The target is 4a-hydroxytetrahydrobiopterin dehydratase from Bacteria, and the binder is a nanobody, a single antibody domain that reaches its target mainly through three loops, CDR1 to CDR3. The site poses a mixed chemical problem. A greasy strand segment lies among arginines and a lysine, with a few acidic residues close by and a polar asparagine and glutamine at one side. A binder has to cover the greasy part, satisfy the polar groups and manage charge of both signs.

Structures and rankings here are all computed, not measured, so every "better" or "worse" is a model's judgement. Numbering runs sequentially along each chain shown.

Target: MWTEENNRLRRTFVFKDFQEAFAFMTRVAFLAEAQNHHPNWSNVYNQVTIELTTHDAGNIVTEKDRKLAQSIDQLIP

Starting nanobody: QVQLVESGGGLVQAGDSLRLSCAASGRISSDFIVAWFRQAPGKEREFVAAINLSNGYTYYADSVRGRFTISKDNAKNTVNLRMNSLKSEDTAIYYCAAQEIVRPISVEDPDDYKYWGQGTQVTVSS

The predicted pose of the binder on its target:
């Protein structure tokens, strides 16, 4: 579930280990590039935090953010 | 099987501090994530804070960052939530939840947690 606060969507995922977190990030990177919409995100070991906002719309949440969020959700079974 | 019991709720005034505790019976190991959620009347449960027991890393909702602190007390084997600078908006039933990290976990998603306590009421009066 994505939280919407301070004009951004945010979700944090925790994986079993770094290898699983990195694989997930790689899949997200391909989705982001295909949609030409990229997250502000961070990774520490087995955790990935993803924040989505649309910079050129004034740093607010738009349908671009919601579309990428939905695609990311589909990566998690 | 894991059972979770929350304690420490009550009635306080705005600006006060309160400390909630979550005690676990059963098998809680270092491969669990433990979280606090809260639910105000008429609203859905919302994420408050979580701690990854394997590495001690913590997570906070923006609405509580800087005011609330989640921590593990190894001596008492509890996960605690220290709530400072309480506001009327913090009024809710607070639930402790736990999940084994054997699959990807969405930290903020209550549906990703298998084990739940019964909740403790926190009421902040103005």
């Amino acid at each position: 579930m994505w939280t919407e606060e301070n004009n951004r969507l945010r979700r944090t995922f925790v994986f079993k280990d770094f290898q699983e977190a990195f694989a997930f990030m790689t899949r997200v990177a391909f989705l982001a590039e295909a949609q030409n919409h990229h997250p502000n995100w961070s990774n520490v070991y087995n955790q990935v935090t993803i924040e989505l906002t649309t910079h050129d719309a004034g740093n607010i949440v738009t349908e671009k953010d919601r579309k990428l969020a939905q695609s990311i959700d589909q990566l998690i079974p | 099987q894991v059972q979770l019991v929350e304690s420490g709720g009550g009635l306080v005034q705005a600006g006060d501090s309160l400390r909630l505790s979550c005690a676990a019976s059963g098998r809680i190991s270092s491969d669990f994530i433990v979280a606090w959620f809260r639910q105000a009347p008429g609203k859905e449960r919302e994420f408050v804070a979580a701690i990854n027991l394997s590495n001690g890393y913590t997570y906070y909702a923006d609405s509580v960052r800087g005011r609330f602190t989640i921590s593990k007390d190894n001596a008492k084997n509890t996960v605690n939530l220290r709530m400072n600078s309480l506001k009327s908006e913090d009024t809710a039933i607070y639930y402790c939840a736990a999940q084994e990290i054997v699959r990807p976990i969405s930290v903020e998603d209550p549906d990703d947690y298998k084990y739940w306590g019964q909740g403790t009421q926190v009421t902040v009066s103005s």

In the starting model, CDR3 runs along the target's strand: binder I105 and V107 make backbone hydrogen bonds with target V14 and T12. Binder Y57 and Y59 in CDR2 lie against target Q47, and framework residue D62 forms a salt bridge with target R10. This is the first best design so far.

## Design 1: Y59H + R103I + D109G

One mutation falls in CDR2 and two in CDR3. Predicted affinity decreases, and the starting nanobody remains the best design so far. Before the change, Y59 packs against target T12 and Q47 and hydrogen-bonds to Q47, R103 only grazes V14, and D109 packs on M1 and pairs with R11. The new side chains are not placed with confidence, so their contacts cannot be compared. Losing the negative charge of D109 near R11 may contribute, but the three mutations cannot be separated.

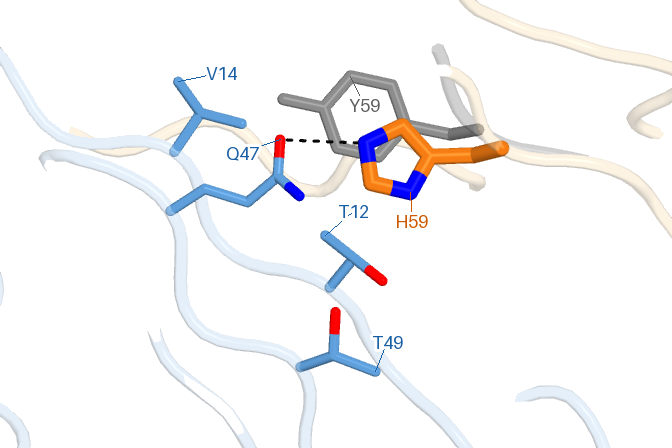
Y59H near target T12, V14, Q47 and T49, with the old side chain in gray, the new one in orange and the target's residues in blue. These views use one predicted model apiece and draw its polar contacts as dashes; some don't hold up in repeat predictions, and the text doesn't count them.

## Design 2: N55D

This single mutation sits in CDR2, beside target Y45 and N46. Predicted affinity is essentially unchanged, so the best design so far stays as it is. Both N55 and D55 touch Y45 and N46 only lightly. With so little contact on either side, the added negative charge probably has little to act on.

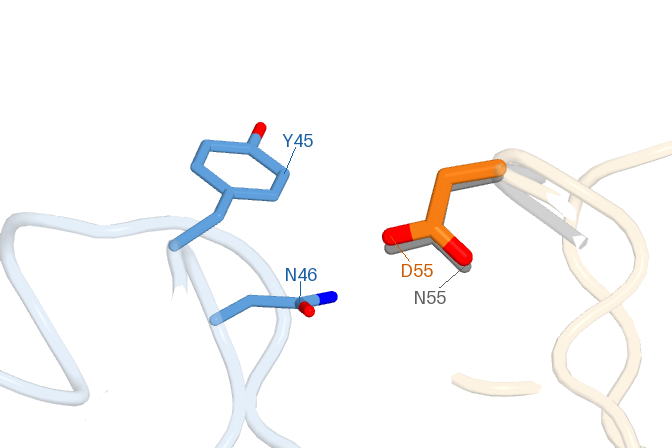
N55D near target Y45 and N46.

## Design 3: N52Q

Position 52 is also in CDR2, facing target V14 and N46. The mutant is predicted to bind better and becomes the best design so far. N52 makes only slight contact with those two residues, whereas Q52 packs on V14 and hydrogen-bonds to N46. Elsewhere, D62 loses a backbone hydrogen bond to E5 and E108 no longer packs on T3. The likely gain is reach: glutamine keeps the amide of asparagine on a longer side chain.

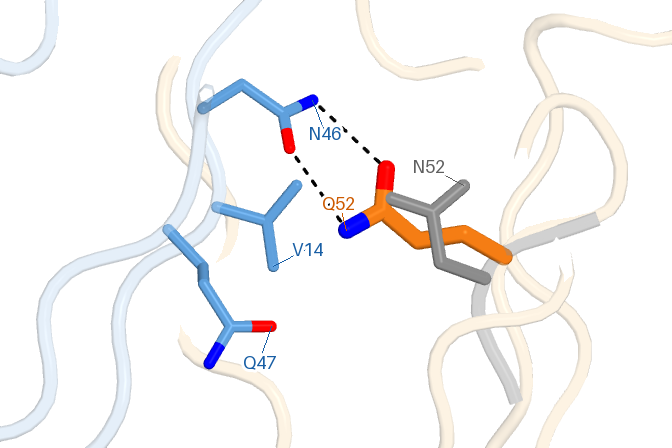
N52Q near target V14, N46 and Q47.

## Design 4: N55Q + Y57F + V107F

Two CDR2 mutations join one in CDR3. The combination is far inferior by the score, and the N52Q design is kept. Y57 had packed on target Q47, and V107 on T12 and V14 while pairing with T12 through the backbone. None of the three new side chains has a reliable modelled position, so the contacts do not explain the drop. The bulk of phenylalanine at 107 is one suspect, not an established cause.

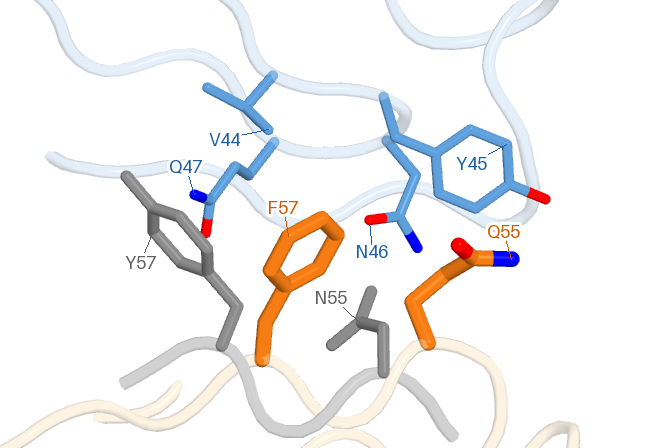
Y57F and N55Q near target V44, Y45, N46 and Q47.

## Design 5: Y59V

This CDR2 mutation replaces a large aromatic residue with a small aliphatic one. Predicted affinity increases by a large margin, and V59 is carried forward in the best design so far. Y59 packs on target T12 and Q47 and hydrogen-bonds to Q47; V59 keeps only the packing on T12. Q47 is not left alone, however, because Q52 now hydrogen-bonds to it, as does the backbone of T58. A compact side chain at 59 may simply leave more room for these neighbours.

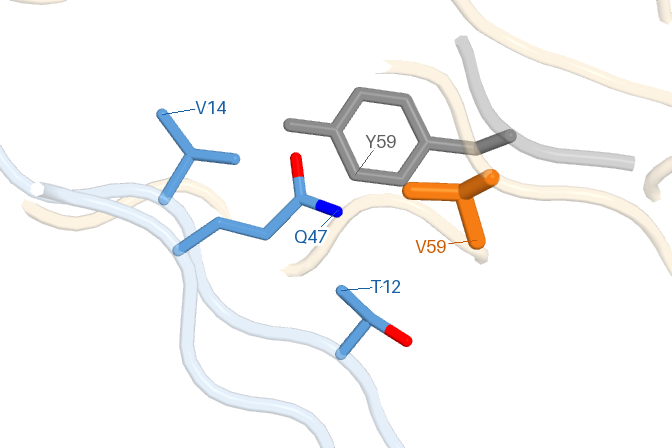
Y59V near target T12, V14 and Q47.

## Design 6: R103Y + P104V + I105V

Three neighbouring CDR3 residues change together. The new design is predicted to bind better, and it becomes the best design so far. R103 hardly meets target V14, while Y103 packs on F15, E20 and P77 and shares a backbone hydrogen bond with K16. V104 retains the contacts of P104 with F15 and I76 and adds F13. V105 preserves the backbone pairing with V14, and D62 stops packing on E5. The extra aromatic and aliphatic surface suits this greasy patch, although the credit cannot be divided among the three.

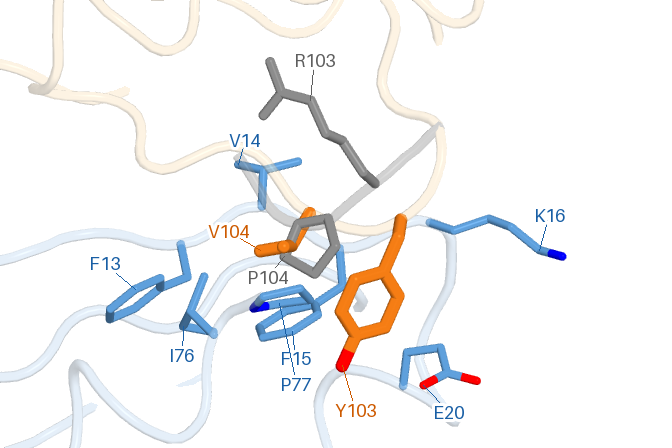
P104V and R103Y near target F13, V14, F15, K16, E20, I76 and P77.

## Design 7: Q52N + Y57W + D109P

This design alters two CDR2 positions and one in CDR3. Predicted affinity is far lower, leaving the best design so far in place. N52 keeps the hydrogen bonds to target N46 and Q47 but loses the packing on V14. W57 holds on to V44 but not Y45, and P109 still packs on M1. Nearby, V59 loses T12, V107 loses V14 and the backbone of T58 loses Q47, while I33 gains packing on V14 and S54 a hydrogen bond to N46. The shorter side chain at 52 could account for part of the loss, but the mutations are not tested apart.

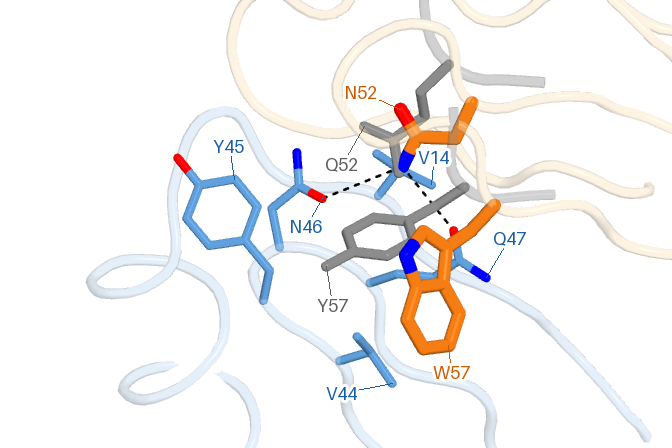
Q52N and Y57W near target V14, V44, Y45, N46 and Q47.

## Design 8: Y103F + V107A + D109N

All three mutations are in CDR3, and each is modest in size. The result is nevertheless much worse by the score, and the best design so far is unchanged. F103 keeps target E20, P77 and the backbone bond with K16, but no longer packs on F15. A107 keeps T12 and loses V14; N109 still packs on M1. I33 gains V14, and D62 gains a backbone hydrogen bond to E5. Less greasy surface at 107 is a plausible cost, though not one this combination can isolate.

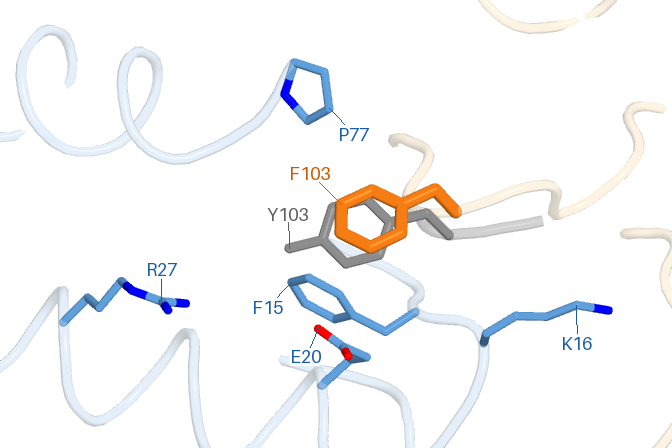
Y103F near target F15, K16, E20, R27 and P77.

## Design 9: V107Y

Here position 107, in the middle of the strand-like stretch of CDR3, changes alone. Predicted affinity falls sharply, so V107 stays. V107 packs on target T12 and V14 and pairs with T12 through the backbone, while Y107 has no dependable modelled placement. The likely problem is size: a tyrosine is much larger than the valine that fits between these contacts.

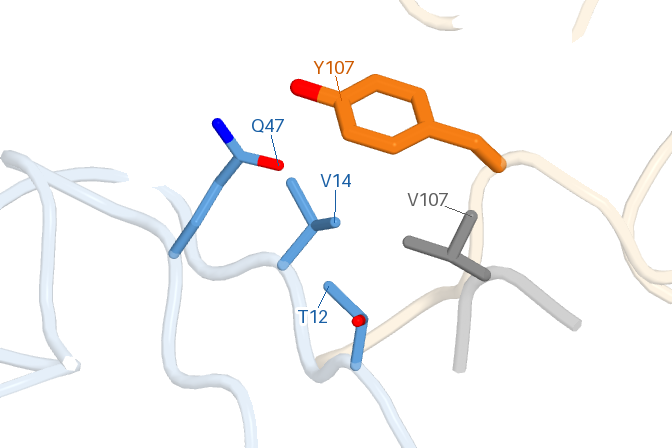
V107Y near target T12, V14 and Q47.

## Design 10: Y103M

This single mutation tests tyrosine against a flexible, non-aromatic side chain. The methionine version is predicted to bind worse, and the best design so far keeps Y103. M103 retains the backbone hydrogen bond with target K16 but loses the packing on F15, E20 and P77. D62 gains a backbone hydrogen bond to E5, which evidently does not compensate. The aromatic ring seems to be what matters here.

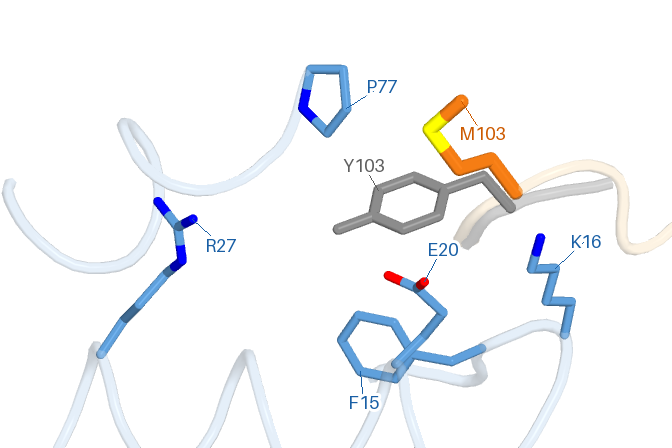
Y103M near target F15, K16, E20, R27 and P77.

## Design 11: Y103H + E108N + D109H

Three CDR3 residues change, two of them acidic. Predicted affinity decreases greatly, and nothing is carried forward. H103 keeps only the backbone bond with target K16. N108 still hydrogen-bonds to the backbone of T12 but gives up its side-chain bond to T12 and its packing on T3, R11 and T12. H109 stays on M1, and I101 loses F15. New contacts appear from D31 to K16, I33 to V14 and D62 to E5. Removing negative charge near R11 may hurt, alongside the change at 103.

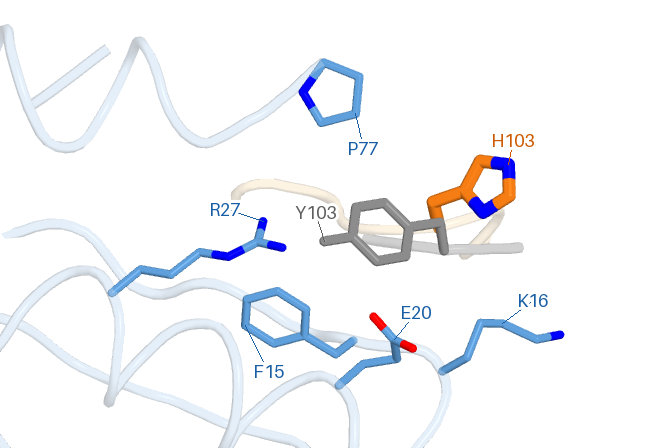
Y103H near target F15, K16, E20, R27 and P77.

## Design 12: Q52L + Y57N + Y103R

Two CDR2 mutations accompany a return to arginine at 103. The design is inferior by the score, so the best design so far holds. L52 packs on target V14 but loses its hydrogen bonds to N46 and Q47. N57 only brushes V44 and Q47. R103 gains a salt bridge with E20 and keeps the backbone bond with K16, yet loses the packing of Y103. N55 and T58 also drop their hydrogen bonds to N46 and Q47. Leucine cannot hydrogen-bond through its side chain, a probable handicap beside two polar residues.

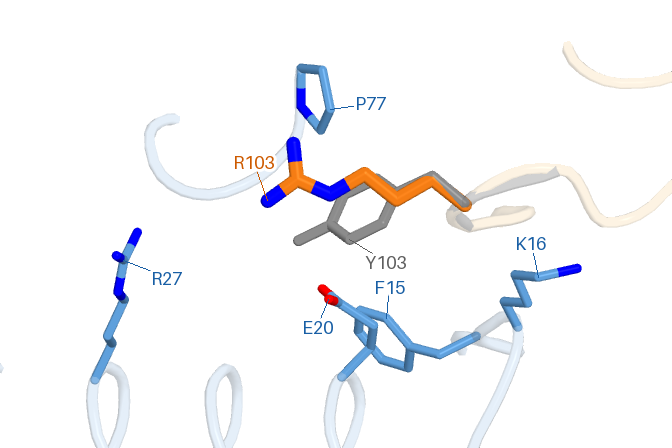
Y103R near target F15, K16, E20, R27 and P77.

## Design 13: Y57G

This mutation removes the whole side chain at position 57 in CDR2. Predicted affinity stays about the same, and Y57 is retained. Y57 packs on target V44 and Y45; G57 barely reaches Q47. The tyrosine's visible contacts therefore appear to add little to the prediction.

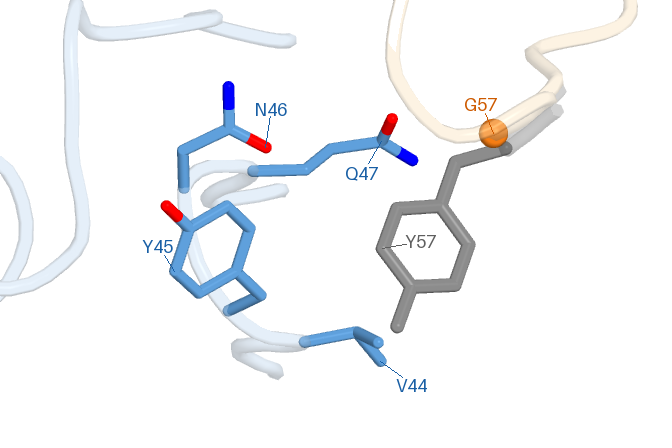
Y57G near target V44, Y45, N46 and Q47.

## Design 14: D109Y

Position 109 lies late in CDR3, over target M1, and is now changed alone. The mutant is predicted to bind far worse, and D109 remains in the best design so far. Y109 still packs on M1, but I101 and Y103 lose their packing on F15, while I33 gains V14. Contact with M1 is clearly not enough; the loss of negative charge on an arginine-rich surface may explain the penalty.

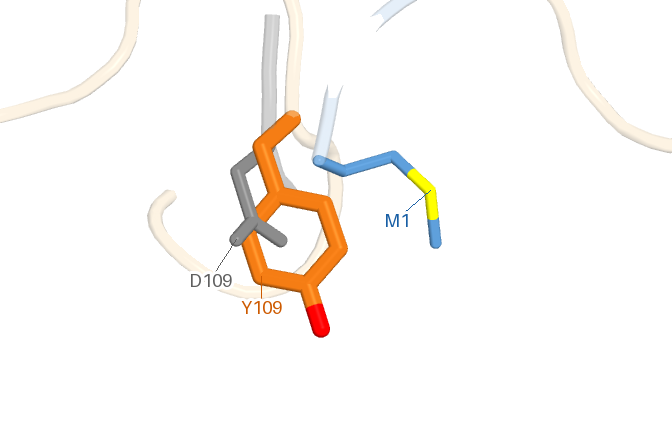
D109Y near target M1.

## Design 15: Y57G + I101L + D109L

One CDR2 mutation is combined with two in CDR3. Predicted affinity is much lower, and the best design so far survives. L101 keeps the contacts of I101 with target V14 and F15, and L109 keeps M1. Q52 loses V14 and Q47, N55 loses N46, and D62 comes near the like-charged E51, although Y103 gains a hydrogen bond to E20 and I33 packs on V14. Since Y57G alone is nearly neutral, suspicion falls on the other two, with the lost charge at 109 a reasonable candidate.

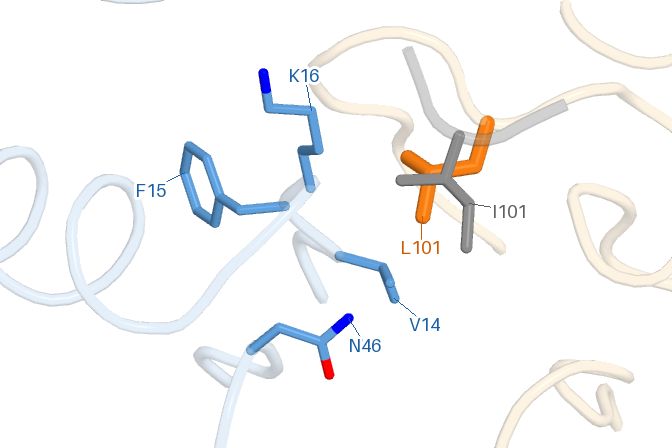
I101L near target V14, F15, K16 and N46.

## Design 16: I33N + Y57H + V102Y

The mutations touch all three CDRs. This design is far worse by the score and is not carried forward. N33 and Y102 graze target V14 and K16 just as I33 and V102 do, and H57 keeps V44 but not Y45. The larger losses are indirect: N55 releases N46, T58 releases Q47 and Y103 releases F15. A polar asparagine facing V14 may be unfavorable, but the contacts do not single out a culprit.

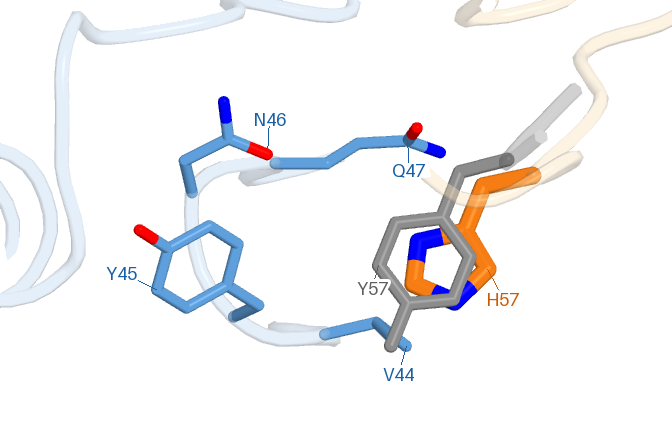
Y57H near target V44, Y45, N46 and Q47.

## The resulting design

The overall best is the design reached with R103Y + P104V + I105V, which also carries N52Q and Y59V. It is predicted to bind far better than the starting nanobody.

Final nanobody: QVQLVESGGGLVQAGDSLRLSCAASGRISSDFIVAWFRQAPGKEREFVAAIQLSNGYTVYADSVRGRFTISKDNAKNTVNLRMNSLKSEDTAIYYCAAQEIVYVVSVEDPDDYKYWGQGTQVTVSS

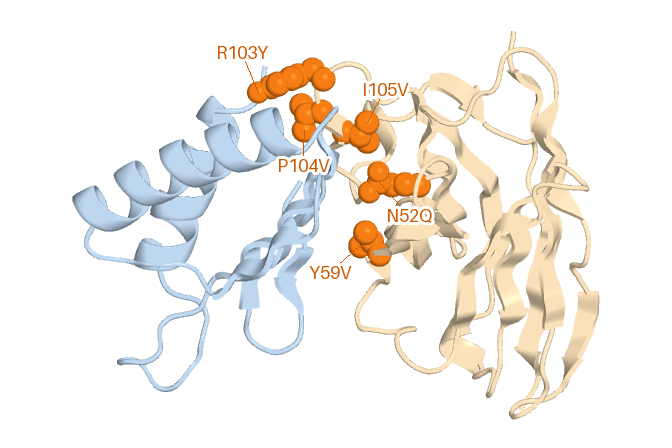
The whole final complex, with the target in pale blue, the binder in pale orange and the side chains that differ from the start as orange spheres.

## What this target wants from a binder

The predictions favor a CDR3 that pairs with the target's strand through its backbone and covers F13, V14 and F15 with greasy side chains. Position 107 needs a valine: tyrosine alone is heavily penalized, and designs with phenylalanine or alanine also fail. At 103, tyrosine beats methionine in a direct test, which supports an aromatic residue against F15 and P77; phenylalanine and histidine appear only in mixed designs, so their own effects stay open. Valines at 104 and 105 arrive together with Y103 and share its credit.

In CDR2, position 52 favors a side chain long enough to reach V14 and polar enough to bond N46 and Q47, which glutamine provides. Position 59 favors a small aliphatic residue over tyrosine. Positions 55 and 57 look more forgiving, since N55D and Y57G each change little alone.

Negative charge deserves care near the target's arginines. D109 is best kept, as tyrosine there is strongly disfavored and no design that replaces it improves. E108 and D62 make suitable contacts too, but E108 is changed only in company and D62 never. The main things to avoid are bulk at 107, loss of the aromatic ring at 103 and loss of the acid at 109.